# Antibody mutants against a COX assembly mitochondrial protein

The site on this COX assembly mitochondrial protein, from Protostomia, posed a mixed chemical problem. Its helices displayed phenylalanine, leucine and methionine side chains among charged and amide groups, so an antibody Fv had to cover a greasy surface without burying polar atoms unpaired.

Target sequence: MTESANTSKYADTTKGPLGLGDPNDTSLRKVELNVKIPQKMRDKARTEKCVELVKAFEECVRNNKFLFFMNCRAENKLMQECQGKWWNDEEFRKECTKEYLEERAEYRRTGITVIPNKLHR

Starting Fv: VH: QVQLVQSGAEVKKPGASVKVSCKASGYDFDFSLIHWVRQAPGQGLEWMGRIINLFDITKYAPRLQDRVTMTRDTSTSTVYMELSSLRSEDTAVYYCARQSGNPDDNEMVWGQGTTVTVSS VL: DVVMTQSPLSLPVTLGQPASISCKSSQSLLHKDGNNLLNWFQQRPGQSPRRLIYKGSNRDSGVPDRFSGSGSGTDFTLKISRVEAEDVGVYYCMQMYSDPATFGQGTRLEIK

This is the structural model for those sequences.
């Protein structure tokens, strides 16, 4: 039996400059593929690709307060349609993956978490 | 499919604080309105407030607004309700309930409840 | 605050017979778009609440058709056409028209 996981002696992922992992590793764990990168995609779609539609919905919510479910349906639908478009865009997924890996590498070098883009207040 | 799982029962002394968690699965966490509702033993339902997760917009019942804080953590799909300066009358079951902000989804789901007991 | 008043507070009913629960609000819940912002909830013993009716008269998904909501403005009614054993519990109305949202006191339905 030859193990396909017969990994060479290469770096322990806990090493790196601060014991936080190898900054040069580009492999992705299941939690990164299934949780972290999807969350980055959702965040970037809202803050970078669908900005004006998100702003319009947020203003509607703030102006209509408790009644926003009734009064902001069109704005919500437009925002959701835009986000769905980018969720299904393969080049966008590749872009987010690349950015995630760059941020992970920086964290592993410095111990400083890159602050991701956030939705407007 | 859609589930809300709350943190376990808590026993607290008067003057302490409690923080109850509500973890969502099976739907888009960011696009949700989470209500918090409590029920003292043998009593009816009392609305405490709500949070709109996407924009972190909160509204609290006036009776509680000086003592209650609702927050969310999008990375763990969890909302929190914190009640400070606890009194014996705060003994209750605390529920979270999710209401979709999507116009095509009119679903409402409740968590299982968290018993908080305040006793000396 | 909008006060929600339910009657009766206790409702013993014979199996198979109809039941009716009244909910009155201190202010109109009728939105200018024609919707009444009034919900009905059921809480079975030992369970979390469950929404039955939204916007005054719309049955939620999975709710049996023996439940119906009616009324407008300040006067609302929840009806059960034929009470079954599983209908035992406490029923609440809730307004979401004005801040804060408020519940009625509850109506305890029991089988005679």
């Amino acid at each position: 039996m030859t193990e396909s996981a017969n990994t060479s002696k290469y770096a322990d992922t806990t090493k790196g400059p601060l014991g936080l992992g190898d900054p040069n590793d580009t492999s992705l764990r299941k939690v990164e593929l299934n949780v972290k990168i999807p969350q980055k995609m959702r965040d970037k779609a809202r803050t970078e690709k669908c900005v004006e539609l998100v702003k319009a919905f947020e203003e509607c919510v703030r102006n209509n307060k408790f009644l926003f479910f009734m009064n902001c349906r069109a704005e919500n639908k437009l925002m959701q349609e835009c986000q769905g478009k980018w969720w299904n865009d393969e080049e966008f997924r590749k872009e987010c993956t690349k950015e995630y890996l760059e941020e992970r590498a920086e964290y592993r070098r410095t111990g400083i978490t890159v602050i991701p883009n956030k939705l407007h207040r | 499919q859609v589930q809300l799982v709350q943190s376990g029962a808590e026993v607290k002394k008067p003057g302490a604080s409690v923080k109850v968690s509500c973890k969502a699965s099976g739907y888009d966490f960011d696009f949700s309105l989470i209500h918090w509702v409590r029920q003292a033993p043998g009593q009816g339902l009392e609305w405490m407030g709500r949070i709109i997760n996407l924009f972190d917009i909160t509204k609290y019942a006036p009776r509680l607004q000086d003592r209650v804080t609702m927050t969310r953590d999008t990375s763990t799909s969890t909302v929190y309700m914190e009640l400070s300066s606890l009194r014996s009358e705060d003994t209750a079951v605390y529920y979270c309930a999710r209401q979709s902000g999507n116009p095509d989804d009119n679903e409402m789901v409740w968590g299982q409840g968290t018993t908080v007991t305040v006793s000396s | 605050d909008v006060v929600m008043t339910q009657s009766p507070l206790s409702l013993p009913v014979t199996l198979g017979q109809p039941a009716s629960i009244s909910c009155k609000s201190s202010q109109s819940l009728l939105h200018k778009d024609g919707n009444n912002l009034l919900n009905w909830f059921q809480q079975r013993p030992g369970q979390s609440p469950r929404r039955l009716i939204y916007k005054g008269s719309n049955r939620d998904s999975g709710v049996p058709d023996r439940f119906s909501g009616s009324g407008s403005g300040t006067d609302f009614t929840l009806k059960i056409s034929r009470v079954e054993a599983e209908d035992v519990g406490v029923y609440y109305c809730m307004q979401m028209y004005s801040d804060p949202a408020t519940f009625g006191q509850g109506t305890r339905l029991e089988i005679k």

All structures and binding effects were computed with a model, and none was measured. Numbering is sequential along each chain. Binder residues are marked VH or VL, and unmarked numbered residues are the target's. Each mutant was built on the baseline, the best design up to that point, and compared with it.

## 1. VH Asn102→Phe and VH Asp104→Thr

In CDR-H3, VH Asn102 grazed Asn76 and Gln80, while VH Asp104 formed a salt bridge with Lys77. The prediction was that the pair left binding about unchanged, so the starting design remained the baseline. The phenylalanine lay against Arg73, but the salt bridge and a neighbouring backbone hydrogen bond to Asn76 disappeared. New packing may have offset the polar losses.

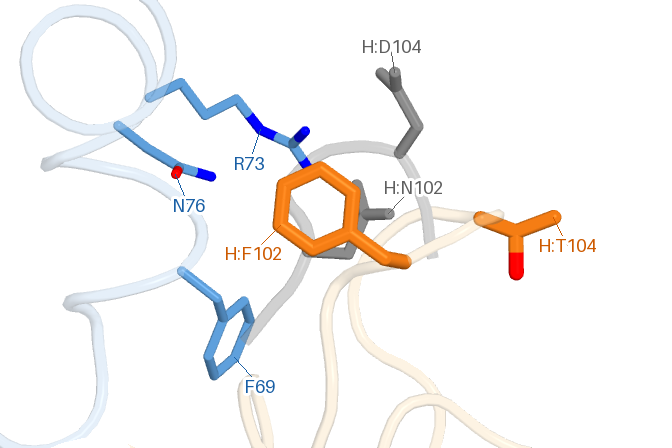
VH Asn102→Phe and VH Asp104→Thr near Phe69, Arg73 and Asn76, with the old binder laid onto the new pose, old side chains gray, new ones orange and target residues blue. In every panel, a dashed line is a polar contact in that particular model; the discussion ignores those that don't recur across predictions.

## 2. VL Tyr97→Met

VL Tyr97 in CDR-L3 only brushed Phe66 and Leu67. Computed against the baseline, the outcome was essentially flat, and the mutation was dropped. Methionine made equally faint contact, suggesting that little depended on this side chain.

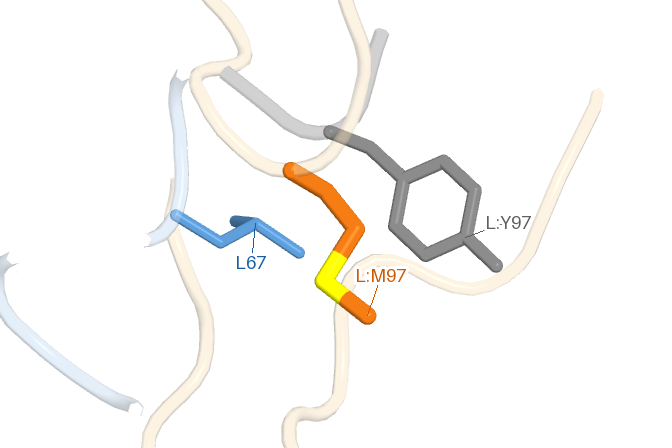
VL Tyr97→Met beside target Leu67.

## 3. VL Met96→Leu

VL Met96 in CDR-L3 rested against Phe66. Predicted binding was preserved with leucine, and the baseline stood. Leucine met the same ring, so either aliphatic side chain apparently served.

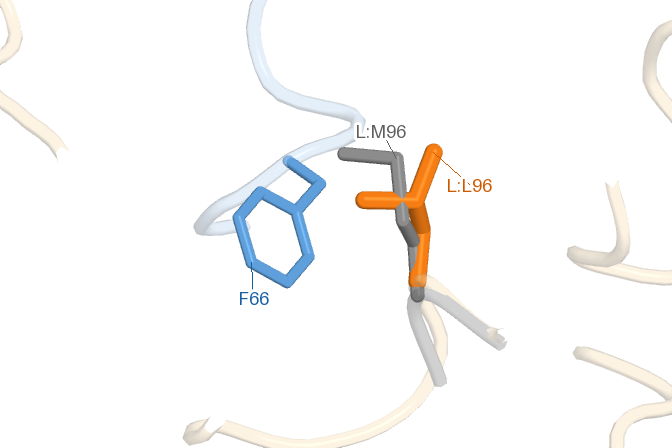
VL Met96→Leu beside target Phe66, with the old binder laid onto the new pose.

## 4. VH Leu54→Asp and VH Phe55→Arg

In CDR-H2, VH Leu54 contacted Arg46, Phe57 and Met79, and VH Phe55 covered Val54, Phe57 and Glu58. The mutant's modelled grip was weaker than the baseline's, and it was set aside. It could not be placed reliably on the target. Putting two charges against a largely nonpolar patch probably carried a desolvation cost, though neither mutation was tested alone.

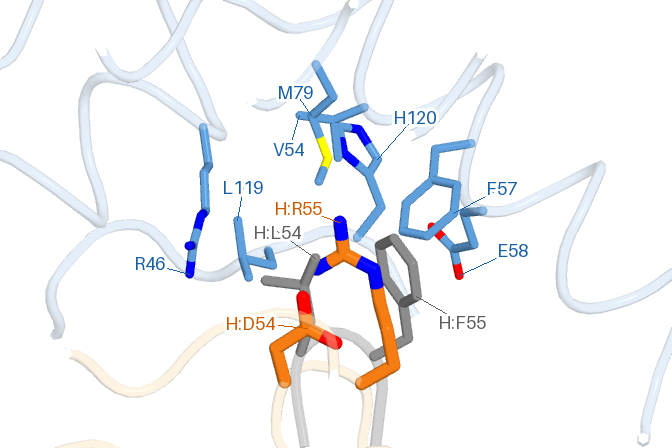
VH Leu54→Asp and VH Phe55→Arg laid onto the earlier pose, near target Arg46, Val54, Phe57, Glu58 and Met79.

## 5. VH Phe55→His and VL Lys55→Glu

VH Phe55 lay on Val54, Phe57 and Glu58, while VL Lys55 in CDR-L2 touched Met70 near the like-charged Arg73. Predicted affinity decreased, and the baseline was kept. The pose was too uncertain to interpret. Glutamate might have relieved the repulsion, but any benefit was perhaps outweighed by poorer hydrophobic packing at either position.

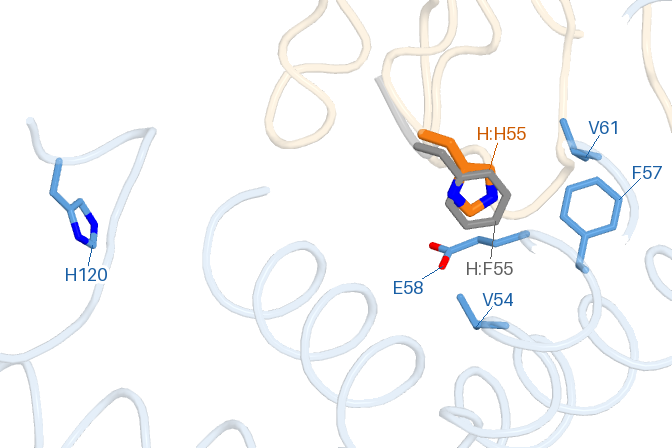
VH Phe55→His near target Val54, Phe57, Glu58 and Val61.

## 6. VH Phe31→Tyr and VL Leu37→Phe

VH Phe31 in CDR-H1 touched Met79 and Gln80, and VL Leu37 in CDR-L1 touched Leu67 and Met70. The model suggested that this mutant might well bind as tightly as the baseline, which stayed. Tyrosine hydrogen-bonded to Gln83 and the new phenylalanine reached Phe69. However, VL Asn35 and VL Lys55 lost Met70, possibly cancelling those gains.

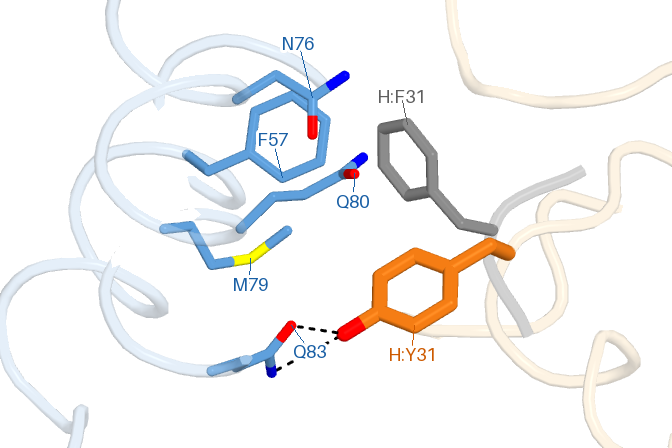
VH Phe31→Tyr near target Met79, Gln80 and Gln83.

## 7. VH Leu54→Met and VL Asn36→Ser

VH Leu54 sat among Arg46, Phe57 and Met79, whereas VL Asn36 in CDR-L1 had no lasting target contact. The pair was predicted to strengthen binding and became the baseline.

Methionine retained only the Met79 contact, and serine found no steady partner. Elsewhere, VH Asp104 gained a salt bridge to Arg73 and VL His31 reached Met70. A flexible methionine may have let the Fv settle differently, but the local contacts did not explain the gain, and neither mutation could be credited alone.

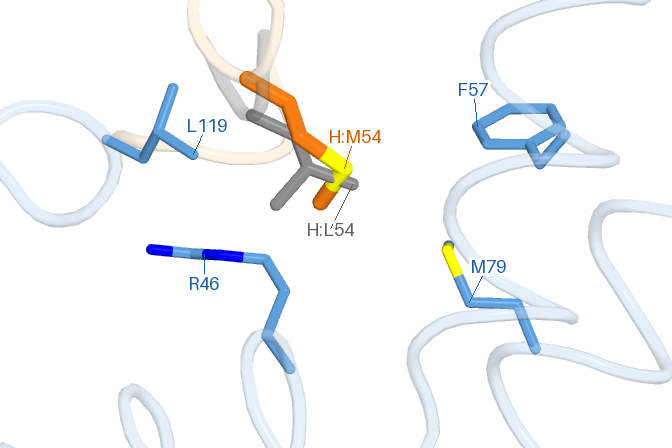
VH Leu54→Met near target Arg46, Phe57 and Met79.

## 8. VH Phe31→Tyr

VH Phe31 now contacted Phe57, Asn76, Met79 and Gln80. The computed effect of tyrosine was about neutral, so phenylalanine stayed. Tyrosine kept Met79 and Gln80 and again hydrogen-bonded to Gln83, but gave up Phe57 and Asn76. The hydroxyl's bond seemed only to repay lost packing.

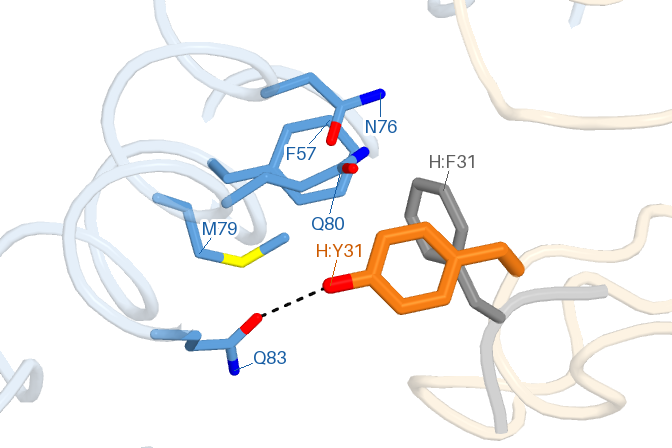
VH Phe31→Tyr among target Phe57, Asn76, Met79, Gln80 and Gln83.

## 9. VL His31→Trp

VL His31 in CDR-L1 leaned on Met70 and hydrogen-bonded to Asn71. Modelled binding was impaired by tryptophan, and histidine was retained. The larger ring touched Leu67, Met70 and Asn71 without forming that bond, and VH Leu33 and VH Gln99 lost Phe69. Extra bulk was apparently a poor substitute for a well-placed polar group.

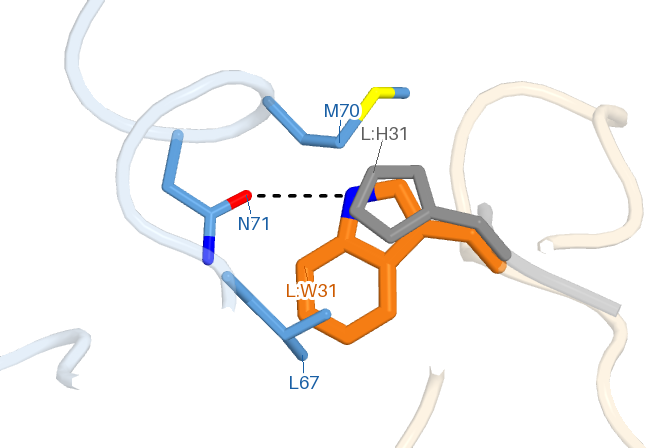
VL His31→Trp near target Leu67, Met70 and Asn71.

## 10. VL Asp99→Glu

VL Asp99 in CDR-L3 bordered Phe66. With glutamate, the predicted association was about as strong as before, and the baseline held. The longer side chain also reached Lys65, while VH Asp30 lost its salt bridge to Arg46 and VH Gly101 its hydrogen bond to Asn76. These changes may have balanced, with a carboxylate still beside the aromatic ring.

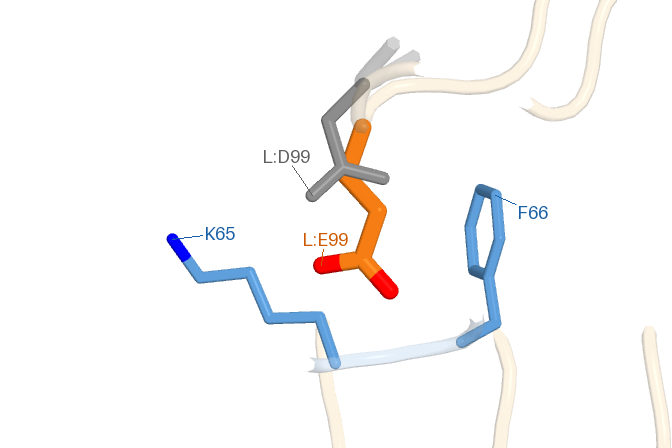
VL Asp99→Glu beside target Lys65 and Phe66.

## 11. VH Phe55→Trp and VL Met96→Phe

VH Phe55 fitted against Val54, Phe57, Glu58 and Val61, and VL Met96 against Phe66. Computed affinity fell sharply, and the pair was discarded. No dependable pose emerged. One or both larger side chains may have crowded an already close fit.

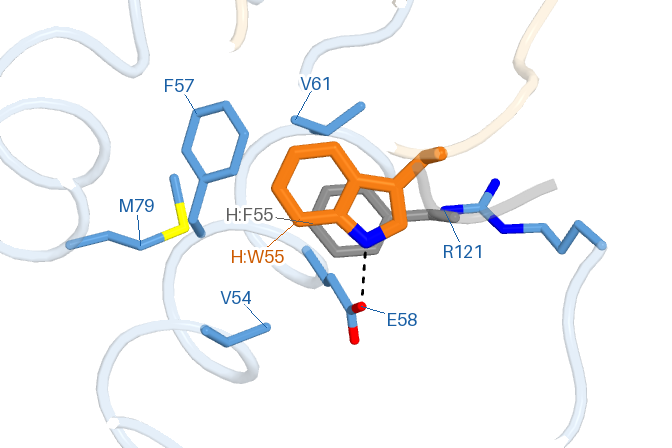
VH Phe55→Trp near target Val54, Phe57, Glu58 and Val61.

## 12. VL Asp99→Pro

VL Asp99 still held its charge next to Phe66. Taken alone, the proline mutant was expected to bind more tightly than the baseline, and it was carried forward. Proline touched the same ring, so no new partner explained the gain. It plausibly offered a less polar surface or stiffened CDR-L3, neither of which glutamate would have done.

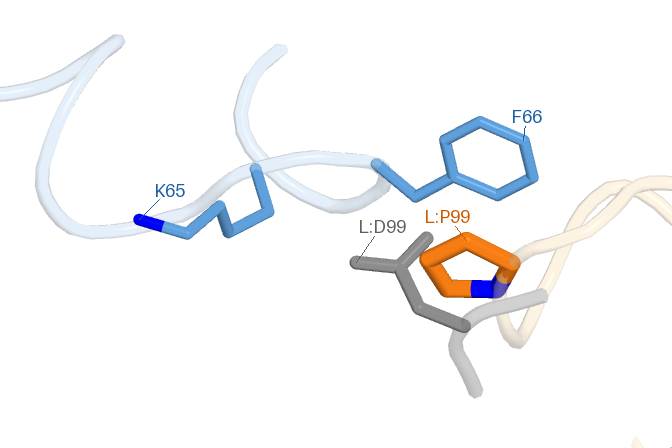
VL Asp99→Pro beside target Lys65 and Phe66.

## 13. VH Phe55→His and VL His31→Val

VH Phe55 covered Val54, Phe57 and Glu58, while VL His31 touched Leu67 and Met70 and hydrogen-bonded to Asn71. The prediction was that the pair greatly weakened binding, and it was dropped.

The new histidine hydrogen-bonded to Glu58 and reached Met79 but left Val54, and valine kept only Met70. VH Phe31 and VH Met54 both lost Met79. Disturbed hydrophobic packing and the missing Asn71 bond may each have contributed, in keeping with earlier mutants at these positions.

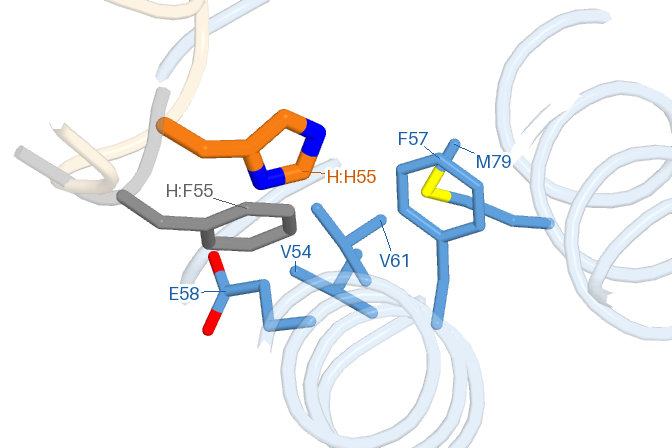
VH Phe55→His near target Val54, Phe57, Glu58 and Met79.

## 14. VH Gly101→Leu and VH Pro103→Leu

In CDR-H3, VH Gly101 made a backbone hydrogen bond to Asn76, and VH Pro103 rested on Phe69 and Arg73. The computed outcome was positive for binding, and both leucines joined the baseline.

VH Leu101 kept the backbone bond and reached Phe68. VH Leu103 lay against Phe69, Arg73 and Asn76 and added backbone hydrogen bonds to the latter two. Replacing proline frees a backbone NH and relaxes the loop's geometry, so better polar pairing and added nonpolar surface may both have helped. The two mutations' shares were not separated.

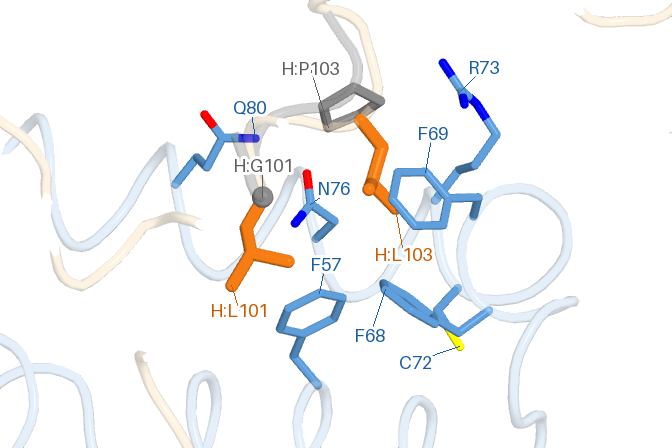
VH Gly101→Leu and VH Pro103→Leu near target Phe68, Phe69, Arg73 and Asn76.

## 15. VH Ile57→Leu and VL Ser98→His

VH Ile57 in CDR-H2 contacted Arg62, and VL Ser98 in CDR-L3 skimmed Phe66. Predicted binding was roughly preserved, and neither mutation was kept. Both new residues repeated the old contacts, probably because one swap was conservative and the other peripheral.

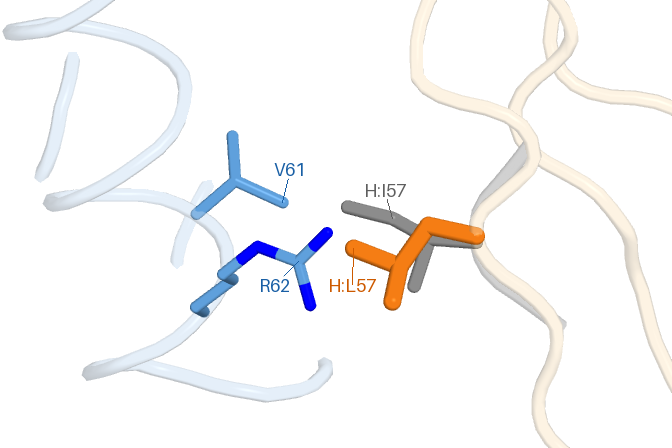
VH Ile57→Leu beside target Val61 and Arg62.

## 16. VH Ser100→Thr and VL Tyr97→Phe

VH Ser100 in CDR-H3 scarcely reached Phe69, and VL Tyr97 by now rested on Leu67. The mutant's modelled hold was about as strong as that of the baseline, which remained. Local contacts persisted, suggesting that the tyrosine hydroxyl was dispensable. A new salt bridge between VH Asp28 and Arg42 brought no evident net benefit.

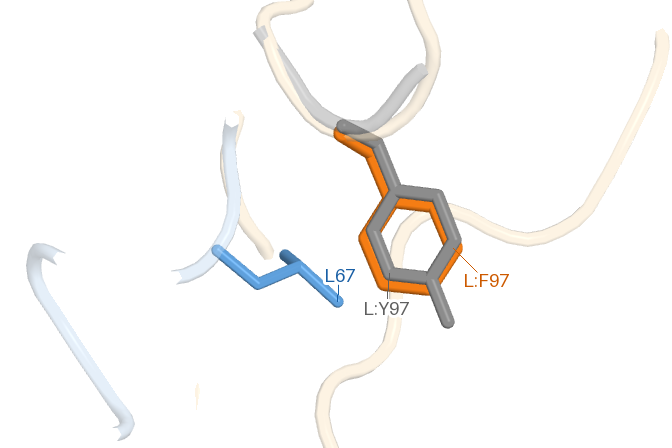
VL Tyr97→Phe beside target Leu67.

## 17. VL Leu37→Tyr

VL Leu37 touched Met70. Predicted affinity was maintained with tyrosine, and leucine stayed. The ring kept Met70, but VL Asn35 and VL Lys55 lost it, as they had in the mutant with phenylalanine here. VH Asp28 gained salt bridges to Arg42 and Arg46. An aromatic residue seemed to redistribute contacts without improving the overall fit.

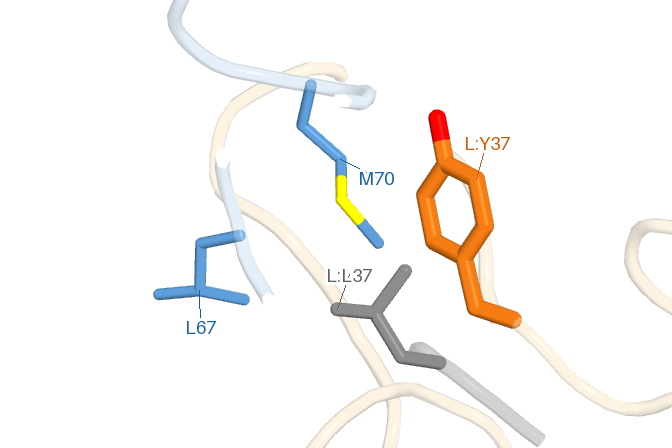
VL Leu37→Tyr beside target Leu67 and Met70.

## The resulting design

The best design was mutant 14, carrying VH Leu54→Met, VH Gly101→Leu, VH Pro103→Leu, VL Asn36→Ser and VL Asp99→Pro. Its predicted binding was far better than the starting design's, and its interface was modelled with moderate confidence.

Final Fv: VH: QVQLVQSGAEVKKPGASVKVSCKASGYDFDFSLIHWVRQAPGQGLEWMGRIINMFDITKYAPRLQDRVTMTRDTSTSTVYMELSSLRSEDTAVYYCARQSLNLDDNEMVWGQGTTVTVSS VL: DVVMTQSPLSLPVTLGQPASISCKSSQSLLHKDGNSLLNWFQQRPGQSPRRLIYKGSNRDSGVPDRFSGSGSGTDFTLKISRVEAEDVGVYYCMQMYSPPATFGQGTRLEIK

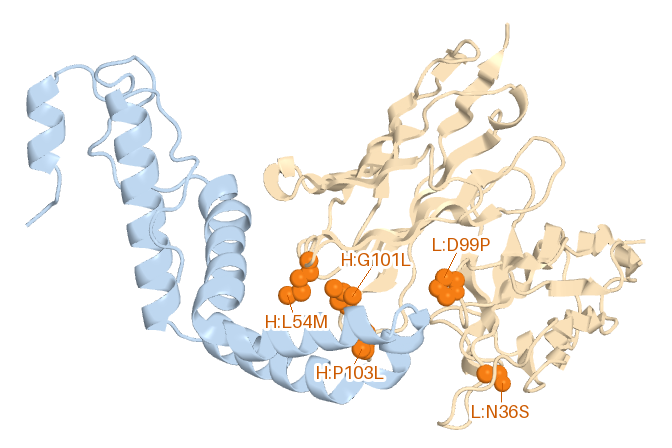
The whole final complex, with the target pale blue, the binder pale orange and side chains that differ from the start as orange spheres.

## What this target wanted from a binder

The predictions favored moderately sized nonpolar side chains over the stretch from Phe66 to Met70. VL Pro99 and a methionine or leucine at VL 96 suited Phe66, while VH Leu101 and VH Leu103, introduced together, covered Phe68 and Phe69. VL Leu37 met Met70, where aromatic replacements offered no advantage. Around Phe57 and Met79, the favored set was VH Phe55, VH Met54 and an aromatic ring at VH 31.

The favored polar contacts ran from VL His31 to Asn71 and from the CDR-H3 backbone to Arg73 and Asn76. Additional salt bridges from VH Asp28, or a hydrogen bond to Gln83, came with no clear predicted gain.

The predictions argued against giving up the histidine at VL 31 or keeping an acid at VL 99 in place of proline. They also disfavored mutants with aspartate at VH 54 or a charged, more polar or larger residue at VH 55, although each of those changes was tested alongside a second mutation.